Target, bacterial NIF3 1: MYKLNFFVPLEDKESVKEALFSIGVGRYEKYESCSFETLGAGQFKPIKDANPYIGKVNKLEKVQEYKVEMICSDELIKEAIKVLKESHPYEEVAYEVFKMEEF

Starting antibody Fv: VH: EVQLVQSGAEVKKPGDSLKISCKGSGYTFTSSYIGWVRQKPGKGLEWMGIITPFISYTRYSPSSLGQVSISVDKSISTAYLQWSSLKASDTAMYYCARKLVGEDVPESERNKWYWGQGTLVTVSS VL: QSVLTQPPSVSAAPGQKVTISCSGSNSNIGLAEVSWYQQLPETAPKLLIYETNKRPSGIPDRFSGSKSGTSATLGITGLQTGDEADYYCGTFDISSETRVFGTGTKVTVL

This is the structural model for those sequences.
Amino acid sequence: MYKLNFFVPLEDKESVKEALFSIGVGRYEKYESCSFETLGAGQFKPIKDANPYIGKVNKLEKVQEYKVEMICSDELIKEAIKVLKESHPYEEVAYEVFKMEEF
Amino acid sequence: EVQLVQSGAEVKKPGDSLKISCKGSGYTFTSSYIGWVRQKPGKGLEWMGIITPFISYTRYSPSSLGQVSISVDKSISTAYLQWSSLKASDTAMYYCARKLVGEDVPESERNKWYWGQGTLVTVSS
Amino acid sequence: QSVLTQPPSVSAAPGQKVTISCSGSNSNIGLAEVSWYQQLPETAPKLLIYETNKRPSGIPDRFSGSKSGTSATLGITGLQTGDEADYYCGTFDISSETRVFGTGTKVTVL
Repeated sequence: MYKLNFFVPLEDKESVKEALFSIGVGRYEKYESCSFETLGAGQFKPIKDANPYIGKVNKLEKVQEYKVEMICSDELIKEAIKVLKESHPYEEVAYEVFKMEEF
Repeated sequence: EVQLVQSGAEVKKPGDSLKISCKGSGYTFTSSYIGWVRQKPGKGLEWMGIITPFISYTRYSPSSLGQVSISVDKSISTAYLQWSSLKASDTAMYYCARKLVGEDVPESERNKWYWGQGTLVTVSS
Repeated sequence: QSVLTQPPSVSAAPGQKVTISCSGSNSNIGLAEVSWYQQLPETAPKLLIYETNKRPSGIPDRFSGSKSGTSATLGITGLQTGDEADYYCGTFDISSETRVFGTGTKVTVL
């Protein structure tokens, strides 16, 4: 079982979530479409040789975005990352994958 | 060349059904969101809803929910706005708009809604 | 539905500057980027400003955008007769999960 976290613009959040839910991400036992989201401020500074989608090389950028968290089965995680990239408005998607321990 | 071409003007009566179209060309249709916007005579712009073509997922504004249907036919790169029973208050200009998404979208095209030419719908008895 | 408030009209002589305000709330302009659209008579809206202050290719730099708090502003310098149009702001509103537009402003060139 994996935990998938990704960062998404405000307007695109529900469409990206639905793309992931449509392939079975966010399913656990008797529940589907499971997620948690937090509104926050992301920040980054593109450096030399970056190809930025937002901002300019060597300029600090701040953006309002959601962090979205979902549970994902081992079988789906690779497809989930592919779907995330295909539905997301940015060329390079910020995401994290964590292996969940069972006790 | 990226284009959104909408179907022609319609003159209808109250109670008629109607399906108007918005055909996209010059880009990968499934790498986009499609939105619909209404402009009643002499009034401003009003967002109606959005569809995500690659999964056919639709979200409606509160004022449009239950009033219209948004759909796509991916095989011909076309989005639709459909009424089962028109009212006189549905008289308006209807625009489709698209925003590109996914890995292959050039930076110059990101976070922009581009509009079709509009379809005038007139509903009168 | 939430709407963004704009003045109904503004006017100025050719060559002058006008500004158009767009008032919203913490659920929209306070959080989301703002776009501006120009609608010339009997035409579809045209994107003028995106991401609050960016111009698409082909939009002259006499058009500018900004925001502060829950308000956004479109500026037009060097006003021309071809700028006579309706102008709308637009943004995303998180409380309704939908896009919203401003009430529109008619620019008249005197």

The site spans the target's acid-rich helix from L10 to A19, residues K85 to E91, and nearby L39, Y53 and Q64. Binder residues are marked HC or LC and numbered sequentially along each chain; unmarked residues are the target's. All complexes here are models, and the binding outcomes are predicted from them, not measured. The reference is the best design so far.

## Mutant 1: HC S31K/K99R/E107P

HC S31 has no steady contact, HC K99 in CDR-H3 forms salt bridges with E11 and D12, and HC E107 rests on Y53. The mutant is predicted to bind more strongly than the starting design and becomes the reference. HC K31 stays free, HC R99 bridges only D12, and HC P107 keeps Y53. Proline may stiffen the loop, and added positive charge may suit this acidic surface.

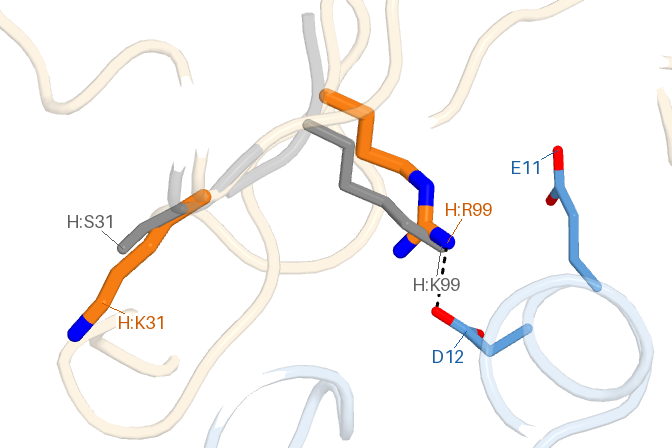
HC K99R and S31K with target E11 and D12, with old side chains gray, new ones orange and target residues blue. In every panel, a dashed line is a polar contact in that particular model; the description keeps to bonds found in a majority of the models.

## Mutant 2: HC Y33H/I55Y, LC F92K

HC Y33 hydrogen-bonds to D12 and contacts S15, HC I55 covers E18 and A19, and LC F92 lies against L10 and E11. With these changes, the modelled grip is far looser. No reliable pose emerges, so the cause is uncertain, though three packing residues are altered at once.

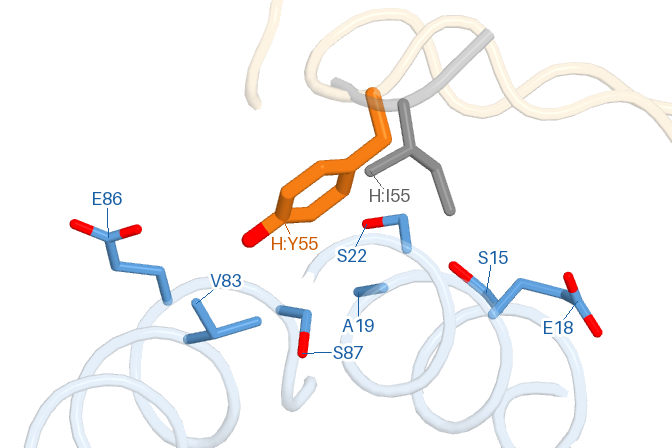
HC I55Y with target S15, E18, A19 and neighbors.

## Mutant 3: HC E103L, LC A32V/F92M

HC E103 skims K85, H88, Y90 and E91, LC A32 grazes L10, and LC F92 covers L10 and E11. Predicted recognition is much poorer than in the reference. HC L103 only brushes Y53 and Y90. LC V32 now meets L10, while LC M92 keeps just E11. Flexible methionine may be a poor substitute for a flat ring.

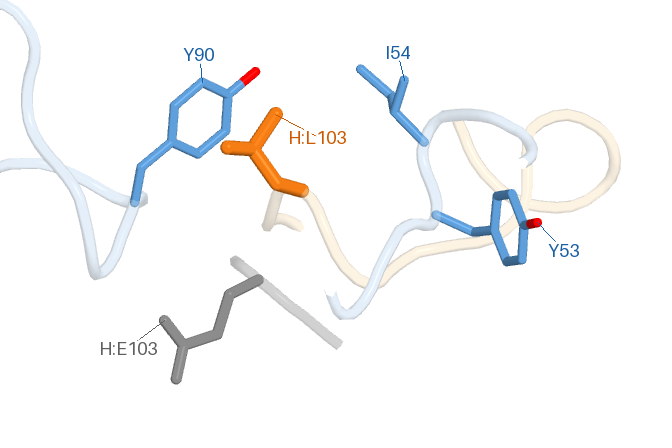
HC E103L, with the old binder overlaid on the new pose, near target Y53, I54 and Y90.

## Mutant 4: HC Y57P, LC I94V

HC Y57 in CDR-H2 lies across E14, S15 and E18, and LC I94 touches L10. In the model, the binder appears to bind far less tightly. LC V94 retains L10, but HC P57 reaches only E18, and HC T52 loses S15. Proline probably covers too little helix and may distort the loop.

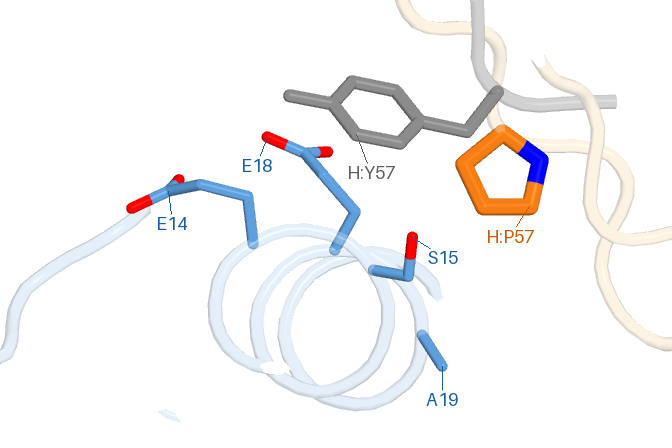
HC Y57P with target E14, S15, E18 and A19.

## Mutant 5: HC V105L, LC F92Y

HC V105 lightly touches Y53 and P89, and LC F92 sits on L10 and E11. The mutant is predicted to bind about as strongly as the reference, which stays. HC L105 remains peripheral and LC Y92 keeps both contacts, suggesting that either ring fits.

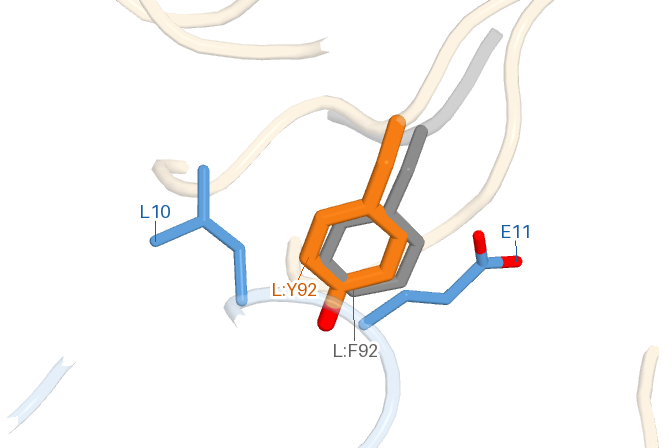
LC F92Y with target L10 and E11.

## Mutant 6: HC Y57F/E103P

HC Y57 spans E14, S15 and E18, while HC E103 hovers by K85, H88, Y90 and E91. Once both change, the predicted grip tightens, making this the reference. HC F57 keeps all three contacts, so the hydroxyl looks dispensable. HC P103 also grazes E86, and HC R99 regains E11. Proline may steady CDR-H3 while removing an acid near E91.

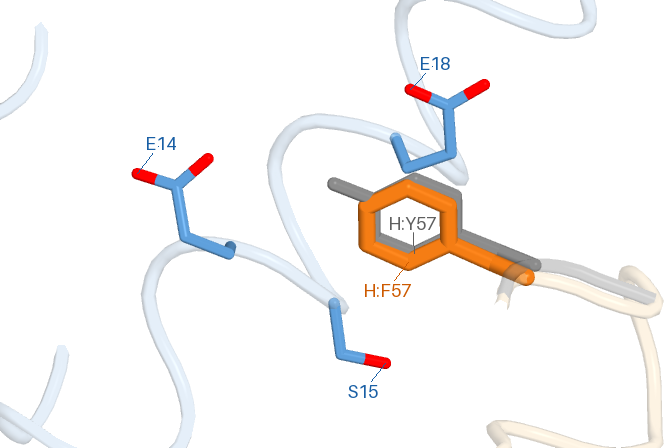
HC Y57F with target E14, S15 and E18.

## Mutant 7: LC L31I/F92I/R99H

LC L31 contacts L39 and Q64, LC F92 covers L10 and E11, and LC R99 forms a salt bridge with E11. Computed recognition is poorer than in the reference. Both isoleucines keep their predecessors' contacts, but LC H99 hardly reaches E11. Histidine is shorter and mostly neutral, so the missing salt bridge is a plausible cause.

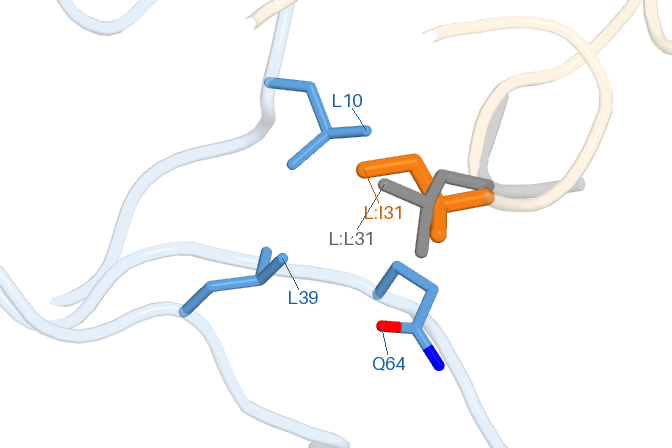
LC L31I with target L10, L39 and Q64.

## Mutant 8: HC P103E/P107E

HC P103 skims E86, E91 and their neighbors, and HC P107 rests on Y53. With both glutamates restored, the modelled binder appears to bind less tightly. HC E107 scarcely touches Y53, and HC R99 loses E11. The prolines seem useful as a pair, whether through rigidity or reduced negative charge.

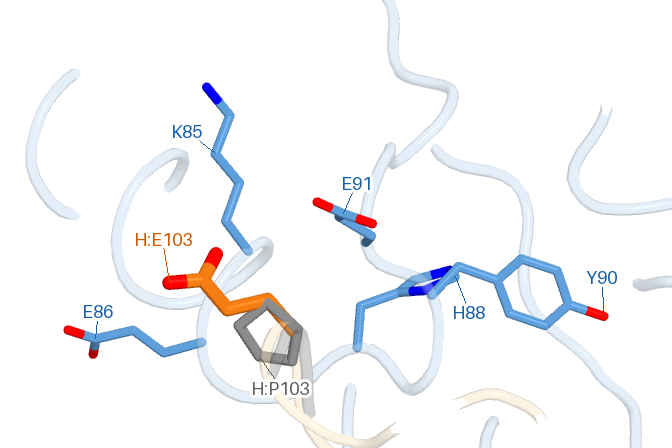
HC P103E with target K85, E86, H88, Y90 and E91.

## Mutant 9: HC T52N/R110K

HC T52 hydrogen-bonds to and nestles against S15. HC R110 lies on Y53 and Y90 and hydrogen-bonds to the P89 backbone. The mutant is predicted to bind less strongly. Both hydrogen bonds survive, but HC N52 loses its packing and HC K110 loses Y90. Lysine keeps the charge, yet may miss arginine's flat face for meeting aromatic rings.

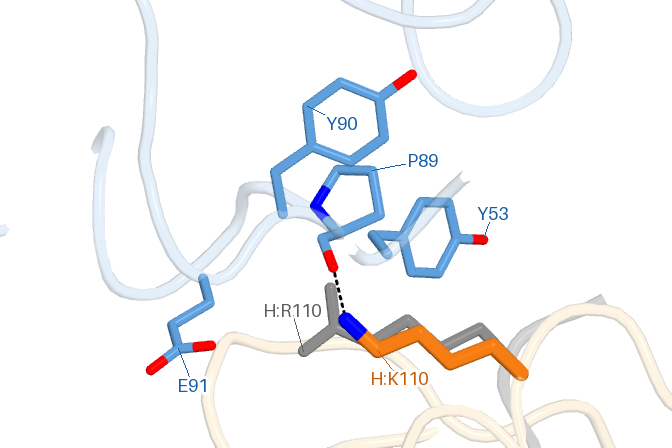
HC R110K with target Y53, P89, Y90 and E91.

## Mutant 10: HC R110D, LC F92E

HC R110 engages Y53, P89 and Y90, and LC F92 covers L10 and E11. After these changes, the expected grip is far looser. The model finds no dependable pose. Repulsion is plausible, since the new acids would sit near E91 and E11.

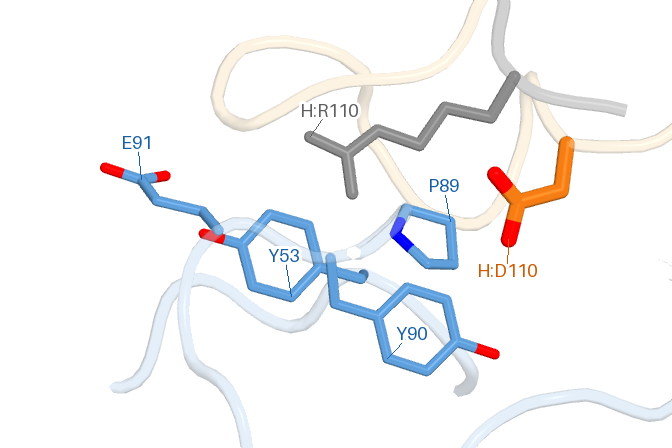
HC R110D, overlaid on the earlier design's pose, with target Y53, P89, Y90 and E91.

## Mutant 11: HC T52F, LC E97Q

HC T52 hydrogen-bonds to S15. LC E97 pairs with K13 but also sits near acidic E14 and E37. Predicted recognition falls below that of the reference. HC F52 contacts S15 and S87 without the hydrogen bond, and LC Q97 only grazes K13 and E14. Any relief from repulsion apparently fails to repay the lost polar contacts.

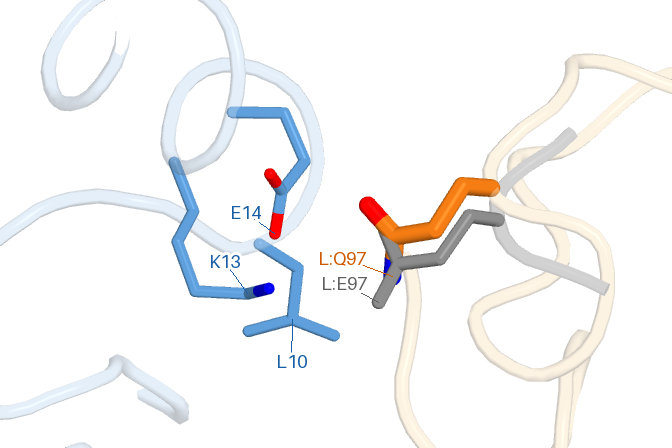
LC E97Q with target L10, K13 and E14.

## Mutant 12: HC Y33F/I55V/R110E

HC Y33 hydrogen-bonds to D12, HC I55 covers E18 and A19, and HC R110 holds Y53, P89 and Y90. The binder appears to bind less tightly in the model. HC F33 and HC V55 still pack, but the D12 hydrogen bond goes, and HC E110 retains only Y53. Either loss could explain the decline.

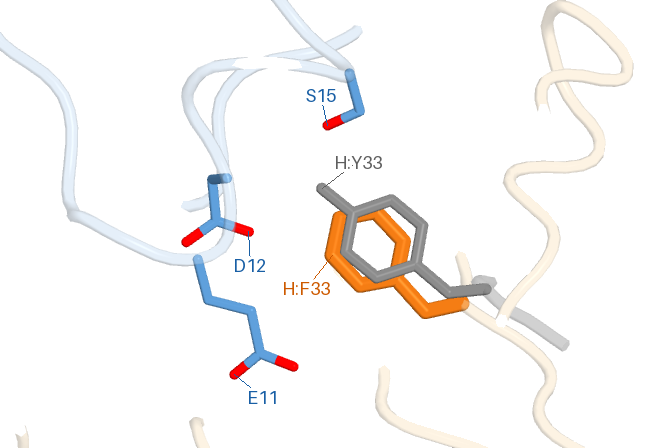
HC Y33F with target E11, D12 and S15.

## Mutant 13: HC F54M/F57R

HC F54 has no steady contact in the reference, while HC F57 spans E14, S15 and E18. Predicted binding is weaker. HC M54 brushes A19, E86 and S87, HC R57 only grazes E18, and the hydrogen bonds from HC Y33 to D12 and HC T52 to S15 vanish. Despite the surrounding acids, this spot seems to prefer a ring to a positive charge.

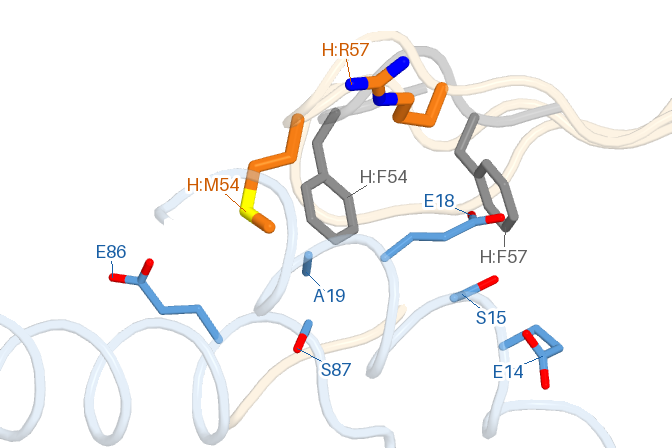
HC F57R and F54M with target E14, S15, E18, A19, E86 and S87.

## Mutant 14: HC F57H/R59Q

HC F57 covers E14, S15 and E18, and HC R59 leans on E14. Once they change, the computed grip is looser. HC H57 keeps only E18, and HC Q59 trades E14 for a hydrogen bond to S15. The smaller, more polar ring probably covers the helix less well.

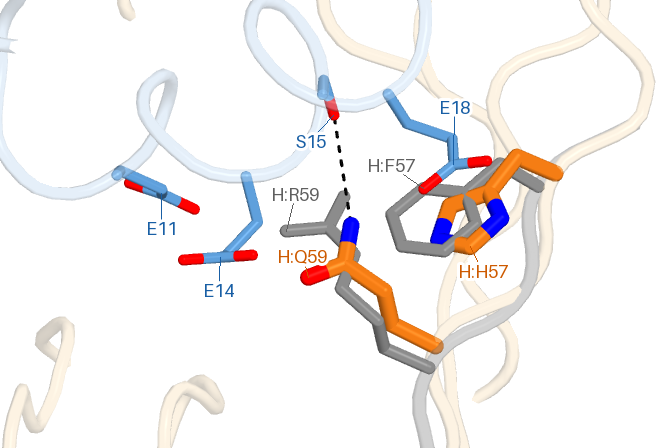
HC F57H and R59Q with target E11, E14, S15 and E18.

## Mutant 15: HC T52N/P107V/R110Q

HC T52 binds S15, HC P107 rests on Y53, and HC R110 engages Y53, P89 and Y90. Modelled recognition is poorer than in the reference. HC N52 keeps only its hydrogen bond, HC V107 holds Y53, and HC Q110 loses P89 and Y90. This again suggests that arginine matters, although it is never changed alone.

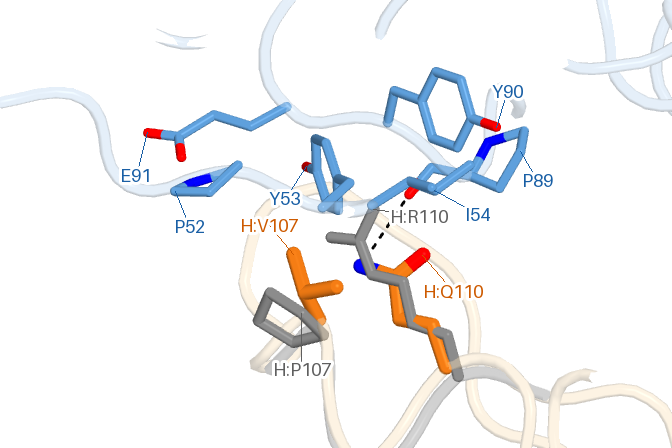
HC R110Q and P107V with target Y53, P89, Y90 and neighbors.

## Mutant 16: HC F54G/V101F

HC F54 lacks a steady partner, and HC V101 just grazes D12. The modelled binder appears to bind more tightly and becomes the reference. HC G54 stays free, while HC F101 settles against S87, perhaps filling space that valine leaves open. HC R99 loses E11, so that bridge seems dispensable.

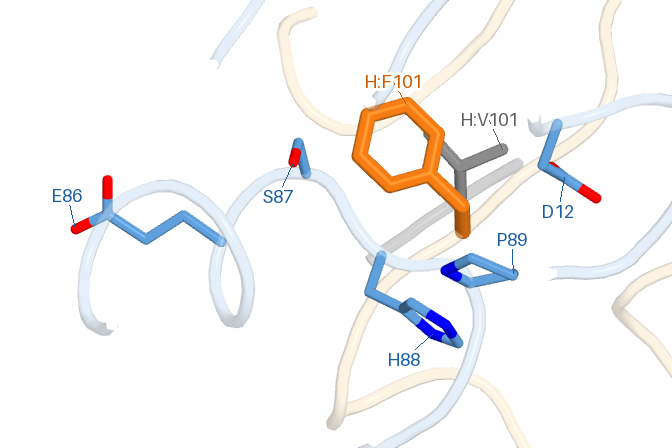
HC V101F with target D12, E86, S87, H88 and P89.

## Mutant 17: HC P53T, LC E33R/I94V

HC P53 and LC E33 have no steady contacts, and LC I94 touches L10. The mutant is predicted to bind more strongly and is carried forward. HC T53 stays free, LC R33 brushes I54, and LC V94 keeps L10. These contacts explain little, though the charge reversal may suit the acidic target. LC I94V also appears in mutant 4, pointing to HC Y57P as the likelier problem there.

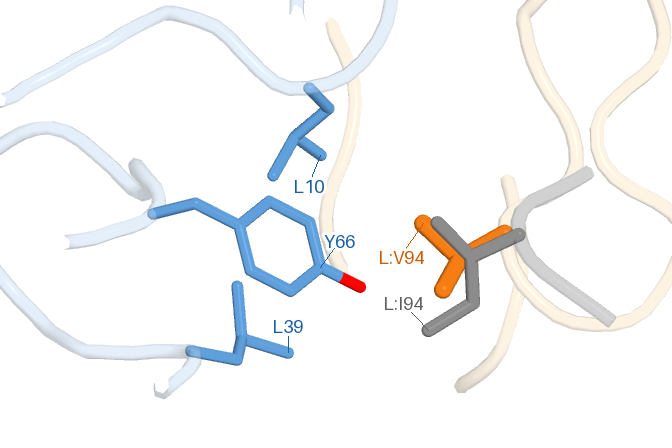
LC I94V with target L10, L39 and Y66.

## What the predictions favor

Mutant 17 is the best design overall, predicted to bind far better than the start, with a confidently modelled interface. It carries HC S31K/P53T/F54G/Y57F/K99R/V101F/E103P/E107P and LC E33R/I94V.

Final sequence: VH: EVQLVQSGAEVKKPGDSLKISCKGSGYTFTKSYIGWVRQKPGKGLEWMGIITTGISFTRYSPSSLGQVSISVDKSISTAYLQWSSLKASDTAMYYCARRLFGPDVPPSERNKWYWGQGTLVTVSS VL: QSVLTQPPSVSAAPGQKVTISCSGSNSNIGLARVSWYQQLPETAPKLLIYETNKRPSGIPDRFSGSKSGTSATLGITGLQTGDEADYYCGTFDVSSETRVFGTGTKVTVL

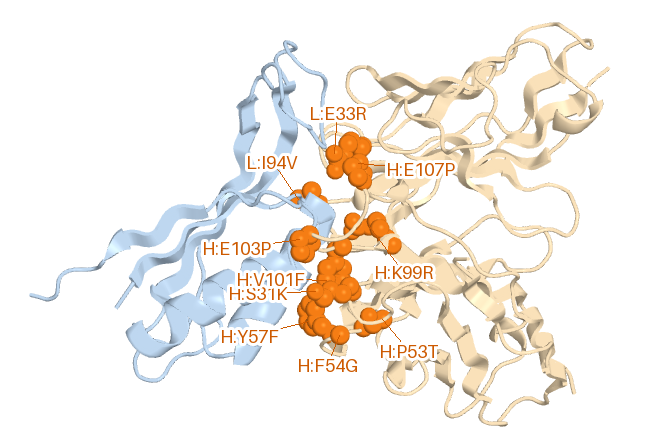
The final complex, with the target pale blue, the binder pale orange and changed side chains as orange spheres.

Every mutant combines changes, so preferences at single positions are inferences. Along the acidic helix, the predictions favor phenylalanine or tyrosine at HC 57 and LC 92, with aliphatic side chains at HC 55 and LC 94. They also favor specific polar partners: HC Y33 and HC R99 for D12, HC T52 for S15, LC R99 for E11 and LC E97 for K13. LC L31 covers L39 and Q64.

Across the rest of the site, the models prefer phenylalanine at HC 101 against S87, prolines at HC 103 and 107, and arginine at HC 110 for Y53, Y90 and the P89 backbone. The backbone of HC G102 hydrogen-bonds to that of H88.

The predictions argue against adding acids to CDR-H3, replacing HC R110, or removing the polar partners above. They also disfavor trading the rings at HC 57 and LC 92 for smaller, flexible or charged side chains, even positive ones.